# Minibinder variants against a NifU domain protein

The target is the NIF system FeS cluster assembly NifU C-terminal domain-containing protein from Hyphomicrobiales.

Target sequence: MTTLDSGGCPRSEGSSASEAETMRLILQAIAEARPGIQADGGDIEFLGLRGHRVEVRLTGKCLTCALAGQTLGAIRRRLMEALDQPVMVVPIME

Starting binder: SPESEAQAALAKELIEIIEKKLKELGKEIAERFKKGDRKFVEENRGDAEQLAAYKRFLRFIVRAV

Predicted starting complex, target first:
Amino acid sequence: MTTLDSGGCPRSEGSSASEAETMRLILQAIAEARPGIQADGGDIEFLGLRGHRVEVRLTGKCLTCALAGQTLGAIRRRLMEALDQPVMVVPIME
Amino acid sequence: SPESEAQAALAKELIEIIEKKLKELGKEIAERFKKGDRKFVEENRGDAEQLAAYKRFLRFIVRAV
Repeated sequence: MTTLDSGGCPRSEGSSASEAETMRLILQAIAEARPGIQADGGDIEFLGLRGHRVEVRLTGKCLTCALAGQTLGAIRRRLMEALDQPVMVVPIME
Repeated sequence: SPESEAQAALAKELIEIIEKKLKELGKEIAERFKKGDRKFVEENRGDAEQLAAYKRFLRFIVRAV
């Protein structure tokens, strides 16, 4: 057909899509990590993004287990690769 | 409370493990830096910084008791 239906297909934008895509990737990475933490009796919650700091809350008995540390590191590496920029995943007390 | 003290004790043990790992990572990073393995250095320095951030969180747990 004319334009081959490209007129009905939304295309990704440049600049504003970059921030929305960043947030989507962060939420997705955290959501995918939650089942593993929940299986060990804990949870992880996204609190906010401050610059390159992805702030999270860890709850339950997983606060002080090696799994929590490994999970934060895995989220960081995944996000660093996807965003090609510095990322820290920072657990917040209180 | 007994739960808080137990969690603090576990945090102290994990802090020691992390400090040992950071020391070993620091040695490996220094060795690879001398050999010009820039990819290893960048990746492992980031991992070390992430471990240090988690260690700081664990220190807050210890101090809350």

All structures and binding outcomes here are computed predictions, and none comes from an assay.

## Tyrosine 54 to leucine, phenylalanine 57 to leucine

How does this variant rank against the starting binder, the first incumbent?

Result: Below it in predicted binding. In the incumbent, Tyr54 hydrogen-bonds to the backbone of target Leu63 and Cys65 and rests on Ala68 and Gly69. Binder Phe57 lies against target Leu58, Pro91 and Met93. The variant cannot be placed reliably, perhaps because leucines lack the reach of these rings.

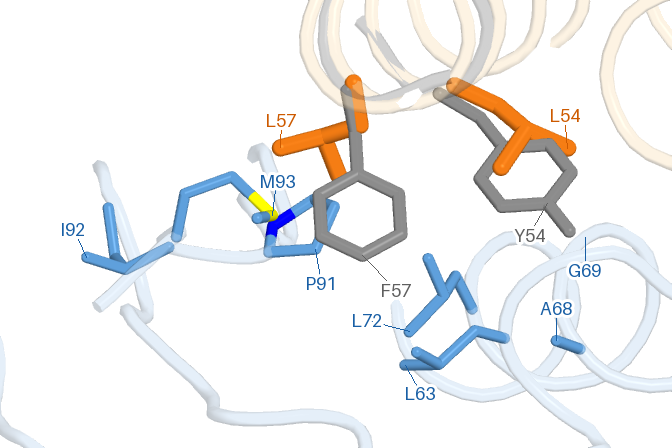
Leucines 54 and 57, overlaid on the incumbent's pose near target Ala68 and Pro91, with old side chains gray, new ones orange and target residues blue. In every panel, a dashed line is a polar contact in that particular model; the text counts only contacts that most of the models share.

## Leucine 14 to aspartate, glutamate 49 to phenylalanine

Do these substitutions leave binding unchanged?

Result: No, predicted binding goes down. Binder Leu14 packs against target Thr64 and Cys65, while binder Glu49 only grazes target Met88. No dependable pose emerges for the variant. Burying a charge at 14 may be costly, though neither substitution is tested alone.

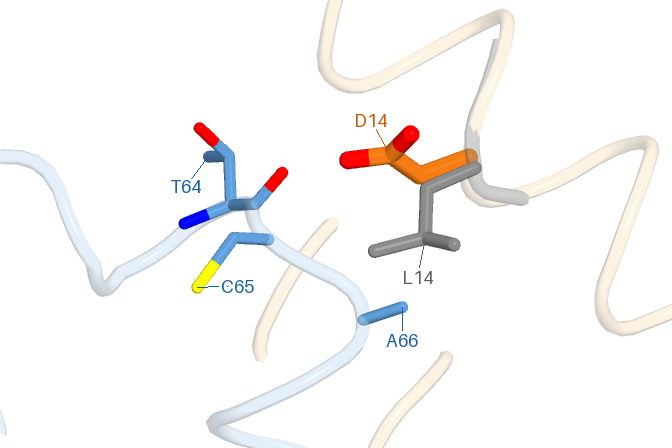
Leucine 14 to aspartate, overlaid on the incumbent's pose beside target Thr64, Cys65 and Ala66.

## Alanine 11 to tyrosine, isoleucine 61 to tryptophan

Is this variant a gain or a loss for binding?

Result: Seemingly a loss, as modelled. Target loop residue Thr64 meets binder Ile61 firmly and binder Ala11 faintly. Two large rings might crowd that loop, but the variant's placement is uncertain.

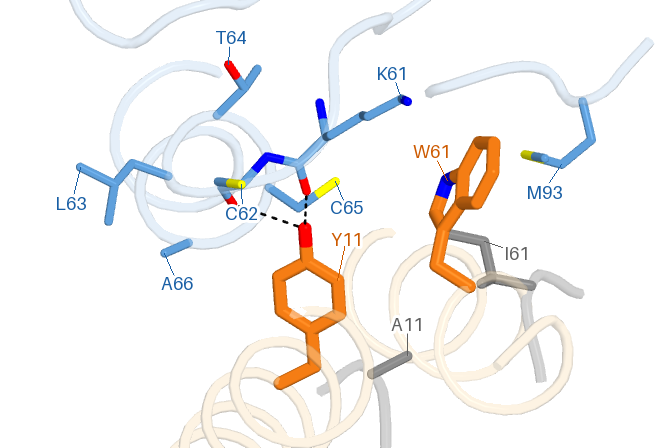
Alanine 11 to tyrosine and isoleucine 61 to tryptophan, with target Lys61 through Ala66 and Met93.

## Isoleucine 18 to valine, glutamate 19 to proline

Does this pair leave affinity intact?

Result: No, predicted affinity drops. Neither original residue touches the target steadily, and the variant has no trustworthy pose, so contacts do not explain the drop. Proline may disrupt the binder's first helix.

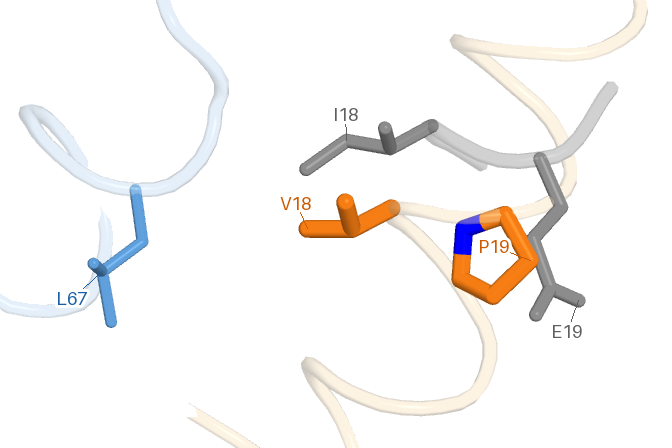
Isoleucine 18 to valine and glutamate 19 to proline, with target Leu67.

## Glutamine 7 to asparagine, lysine 55 to isoleucine

Where does this variant stand against the incumbent?

Result: Below it in computed binding. Binder Gln7 brushes target Gly60, Lys61, Leu63 and Thr64, and binder Lys55 makes no lasting contact. The variant's position is unresolved, and such light contacts offer no clear explanation.

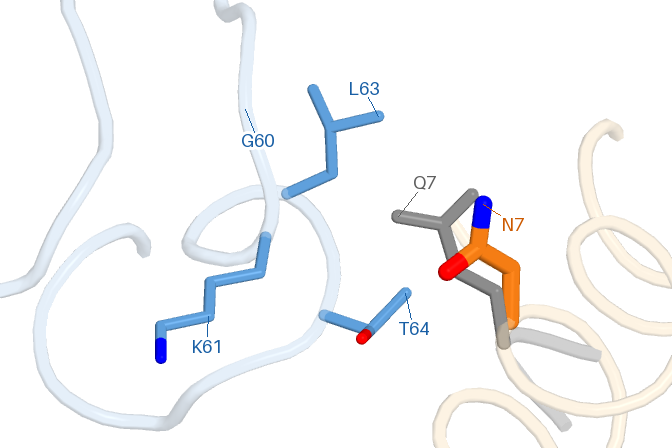
Glutamine 7 to asparagine, overlaid on the incumbent's pose near target Gly60, Lys61, Leu63 and Thr64.

## Phenylalanine 57 to isoleucine

Is binding the same after this single substitution?

Result: No, modelled binding falls. The variant cannot be positioned with confidence. Isoleucine is hydrophobic too, so the loss suggests that shape matters: a short, branched side chain probably cannot span target Leu58, Pro91 and Met93 as the flat ring does.

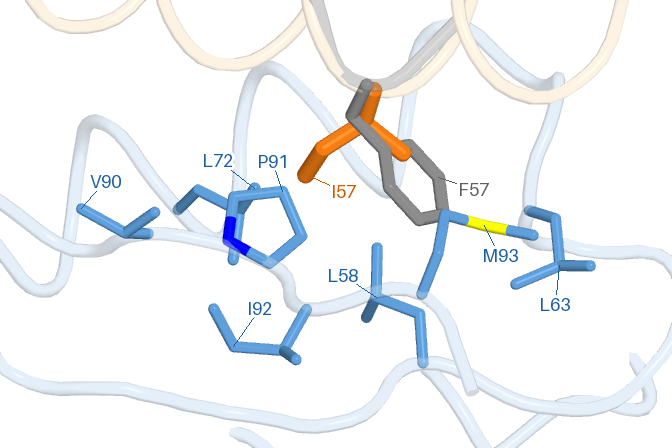
Phenylalanine 57 to isoleucine, overlaid on the incumbent's pose among target Leu58, Pro91 and Met93.

## Phenylalanine 60 to alanine

Does this substitution help or hurt?

Result: It is predicted to help, and the variant becomes the incumbent. Binder position 60 packs against target Met93 both before and after. Since a methyl group keeps that contact, the ring may be more bulk than this spot comfortably holds.

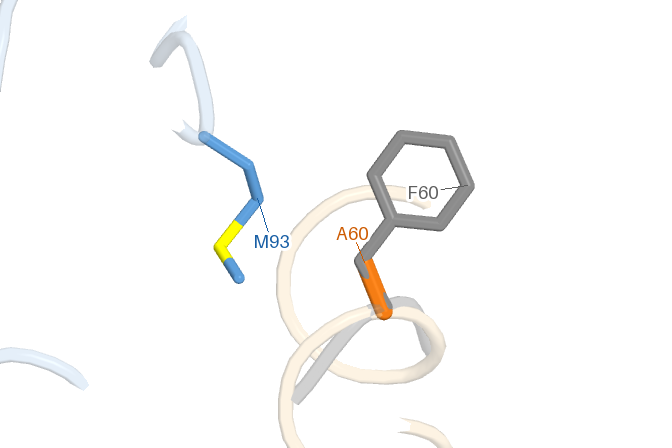
Phenylalanine 60 to alanine, beside target Met93.

## Leucine 14 to isoleucine, alanine 53 to isoleucine

Does affinity stay where it is?

Result: No, predicted affinity rises sharply, and both substitutions carry forward. Binder Ala53 scarcely reaches target Met88, whereas Ile53 packs against both Met88 and Val90 on a target strand. Binder Ile14 keeps target Cys65 but gives up leucine's contacts with Thr64 and Ala66. Better coverage of the hydrophobic strand is a plausible cause, although the two effects are not separated.

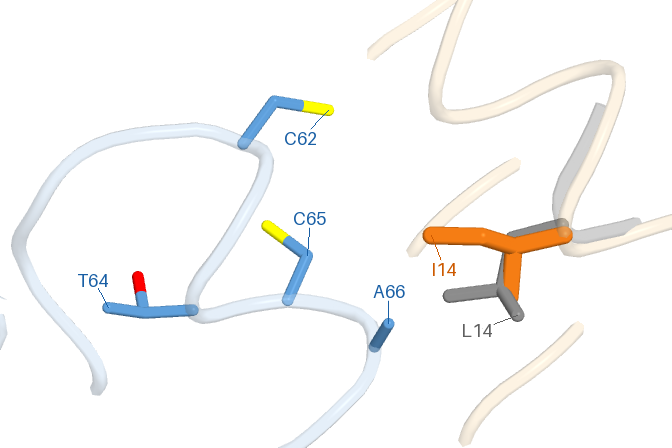
Leucine 14 to isoleucine, with target Cys62, Thr64, Cys65 and Ala66.

## Glycine 46 to leucine, glutamine 50 to glutamate

How does this variant rank against the new incumbent?

Result: Far below it in predicted binding. Binder Gly46 skims target Arg76 and Met88. Binder Gln50 packs against target Arg76 and Val89 and hydrogen-bonds to the Val89 backbone. The variant yields no reliable pose. Glutamate lacks the amide's hydrogen-bond donor, which could explain the loss, but it is not tested alone.

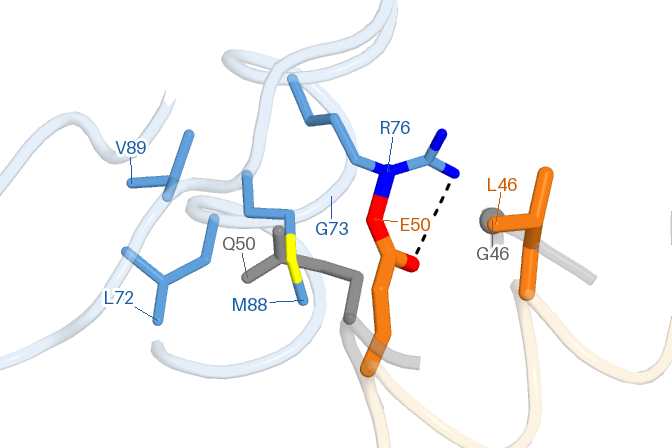
Glycine 46 to leucine and glutamine 50 to glutamate, near target Arg76, Met88 and Val89.

## Glutamine 7 to isoleucine, alanine 60 to aspartate

Do these substitutions leave binding unchanged?

Result: Yes, predicted binding is about the same, and the incumbent stays. Binder position 7 trades faint contact with target Gly60 and Lys61 for faint contact with Thr64, which binder Ile14 now also packs against. Binder Asp60 still meets target Met93, suggesting that a small charged residue is tolerable there.

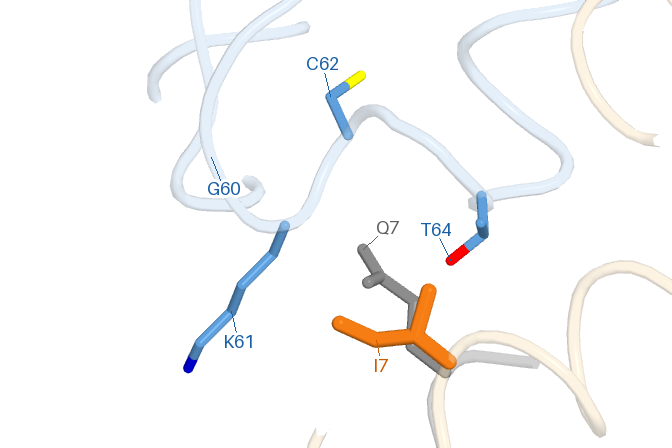
Glutamine 7 to isoleucine, near target Gly60, Lys61 and Thr64.

## Glutamine 50 to aspartate, alanine 60 to tryptophan

Is this pair a gain or a loss?

Result: Seemingly a large loss, by prediction. No convincing bound arrangement appears. Binder Asp50 is probably unable to replace glutamine's bond to the target Val89 backbone, and tryptophan may crowd target Met93 where alanine fits. Either could contribute.

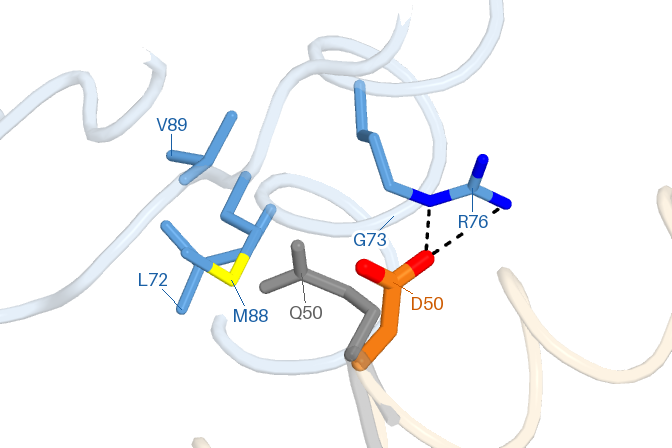
Glutamine 50 to aspartate, near target Leu72, Arg76 and Val89.

## Tyrosine 54 to phenylalanine, lysine 55 to isoleucine

Does this variant keep its affinity?

Result: Yes, computed affinity is roughly intact, and the incumbent is retained. Binder Phe54 loses the hydrogen bond to the target Cys65 backbone but still covers Ala68, Gly69 and Leu72 on the target helix. The ring therefore seems more important than the hydroxyl. Binder position 55 has no steady contact with either side chain.

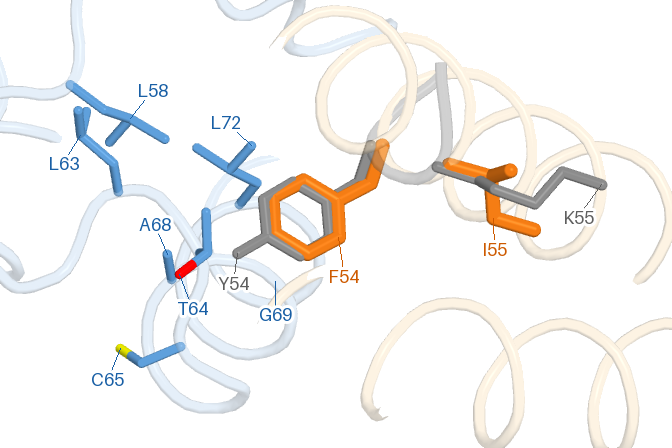
Tyrosine 54 to phenylalanine and lysine 55 to isoleucine, with target Cys65, Ala68, Gly69 and Leu72.

## Glutamine 50 to isoleucine, alanine 60 to isoleucine

Where does this pair rank against the incumbent?

Result: Far below it in modelled binding. The variant's pose is uncertain. An isoleucine side chain at 50 cannot hydrogen-bond to target Val89, and one at 60 adds bulk beside target Met93. Both are possible causes.

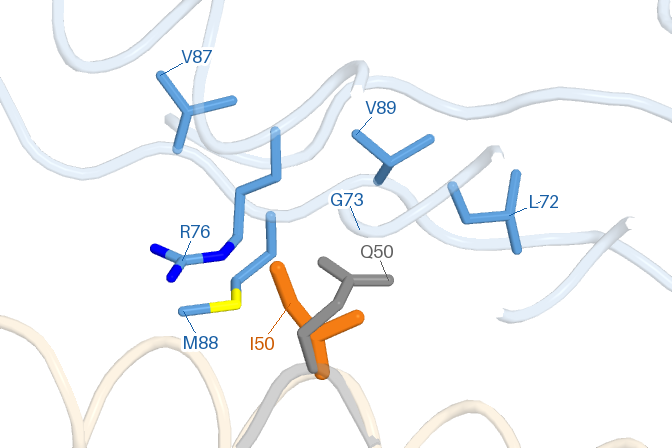
Glutamine 50 to isoleucine, overlaid on the incumbent's pose near target Leu72, Arg76 and Val89.

## Leucine 10 to arginine, glycine 46 to leucine

Is binding unaffected by these substitutions?

Result: No, predicted binding goes up, and both join the incumbent. Binder Leu10 has no steady contact, whereas the longer, polar Arg10 hydrogen-bonds to target Thr64. Binder Leu46 packs against target Pro86 and Met88, where glycine only skims Arg76 and Met88. Either new contact may help. Leucine's acceptance here also points to glutamate 50 as the likelier problem in their earlier pairing.

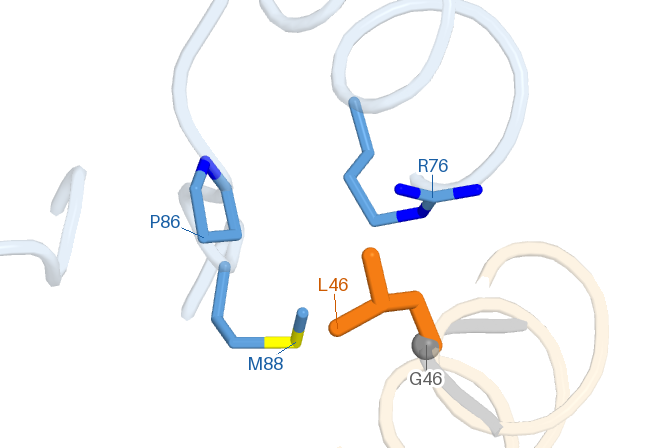
Glycine 46 to leucine, with target Arg76, Pro86 and Met88.

## Leucine 46 to valine

Does binding gain or lose from this substitution?

Result: It is predicted to lose, so leucine stays. Binder Val46 rests on target Arg76 instead of Pro86 and Met88. Elsewhere, binder Gln50 picks up target Met88, and binder Ile14 loses target Ala66. Valine, one carbon shorter, appears unable to reach the hydrophobic patch that leucine covers.

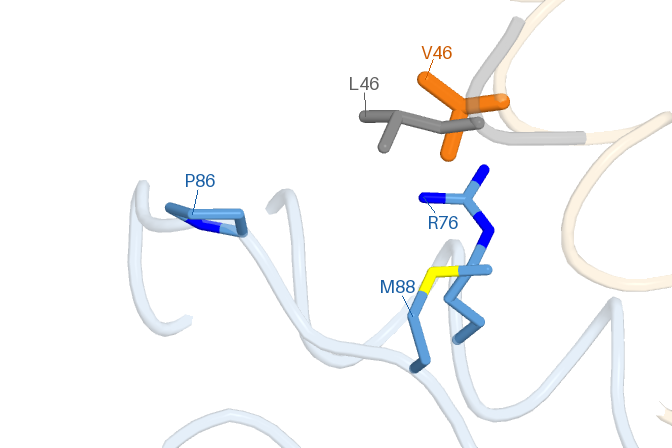
Leucine 46 to valine, with target Arg76, Pro86 and Met88.

## Glutamine 50 to aspartate, tyrosine 54 to phenylalanine

Do these substitutions leave affinity intact?

Result: No, predicted affinity drops steeply, and neither is kept. Binder Asp50 forms a salt bridge with target Arg76 but loses glutamine's packing against Leu72 and Val89 and its bond to the Val89 backbone. Binder Phe54 keeps its helix contacts without tyrosine's bonds to target Leu63 and Cys65. Binder Leu46 leaves target Pro86 and Met88, gaining a backbone hydrogen bond to Arg76.

Because phenylalanine 54 is tolerated in an earlier pairing, aspartate is the likelier cause. A new salt bridge apparently cannot replace the hold on the target strand.

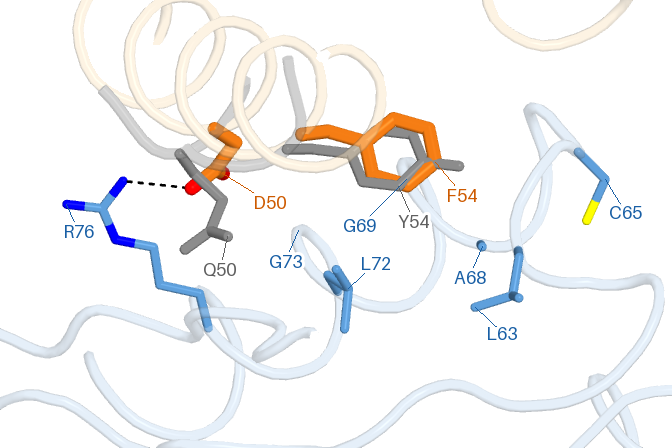
Glutamine 50 to aspartate and tyrosine 54 to phenylalanine, with target Leu63, Cys65, Leu72 and Arg76.

## Which design ranks highest overall?

The best design carries leucine 10 to arginine, leucine 14 to isoleucine, glycine 46 to leucine, alanine 53 to isoleucine and phenylalanine 60 to alanine. It is predicted to bind far better than the start, and its interface is modelled with confidence.

Final binder: SPESEAQAARAKEIIEIIEKKLKELGKEIAERFKKGDRKFVEENRLDAEQLAIYKRFLRAIVRAV

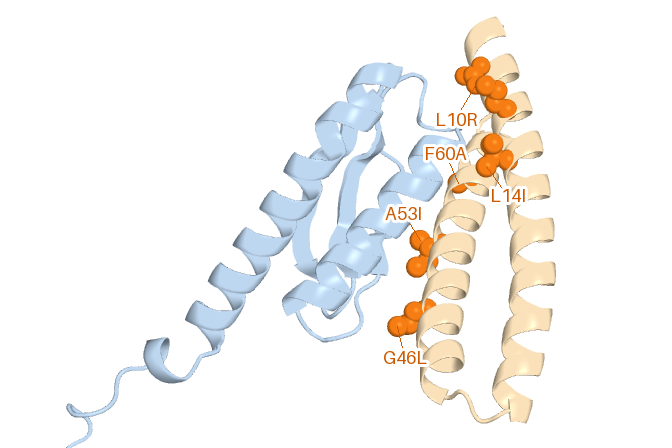
The whole final complex, with the target pale blue, the binder pale orange and side chains that differ from the start as orange spheres.

## What does this target want from a binder?

The predictions favor an interface carried mainly by the binder's second helix. At its centre are glutamine at 50, bonding to the target Val89 backbone, an aromatic ring at 54 over target Ala68, Gly69 and Leu72, and phenylalanine at 57 against target Leu58, Leu63, Pro91 and Met93.

Around these, they favor leucine at 46 and isoleucine at 53 to cover target Pro86, Met88 and Val90, and a small residue at 60. Binder Arg10, Ile14 and Ile61 hold the target loop around Thr64. Binder Asp47 forms salt bridges with target Arg76 and Arg77, though it is never varied.

The predictions argue against valine at 46, isoleucine at 57 and replacing Gln50, a change present in every large loss, although always with a second substitution. More tentatively, they disfavor a charge at 14, bulky rings at 11 and 61, and proline within the first helix.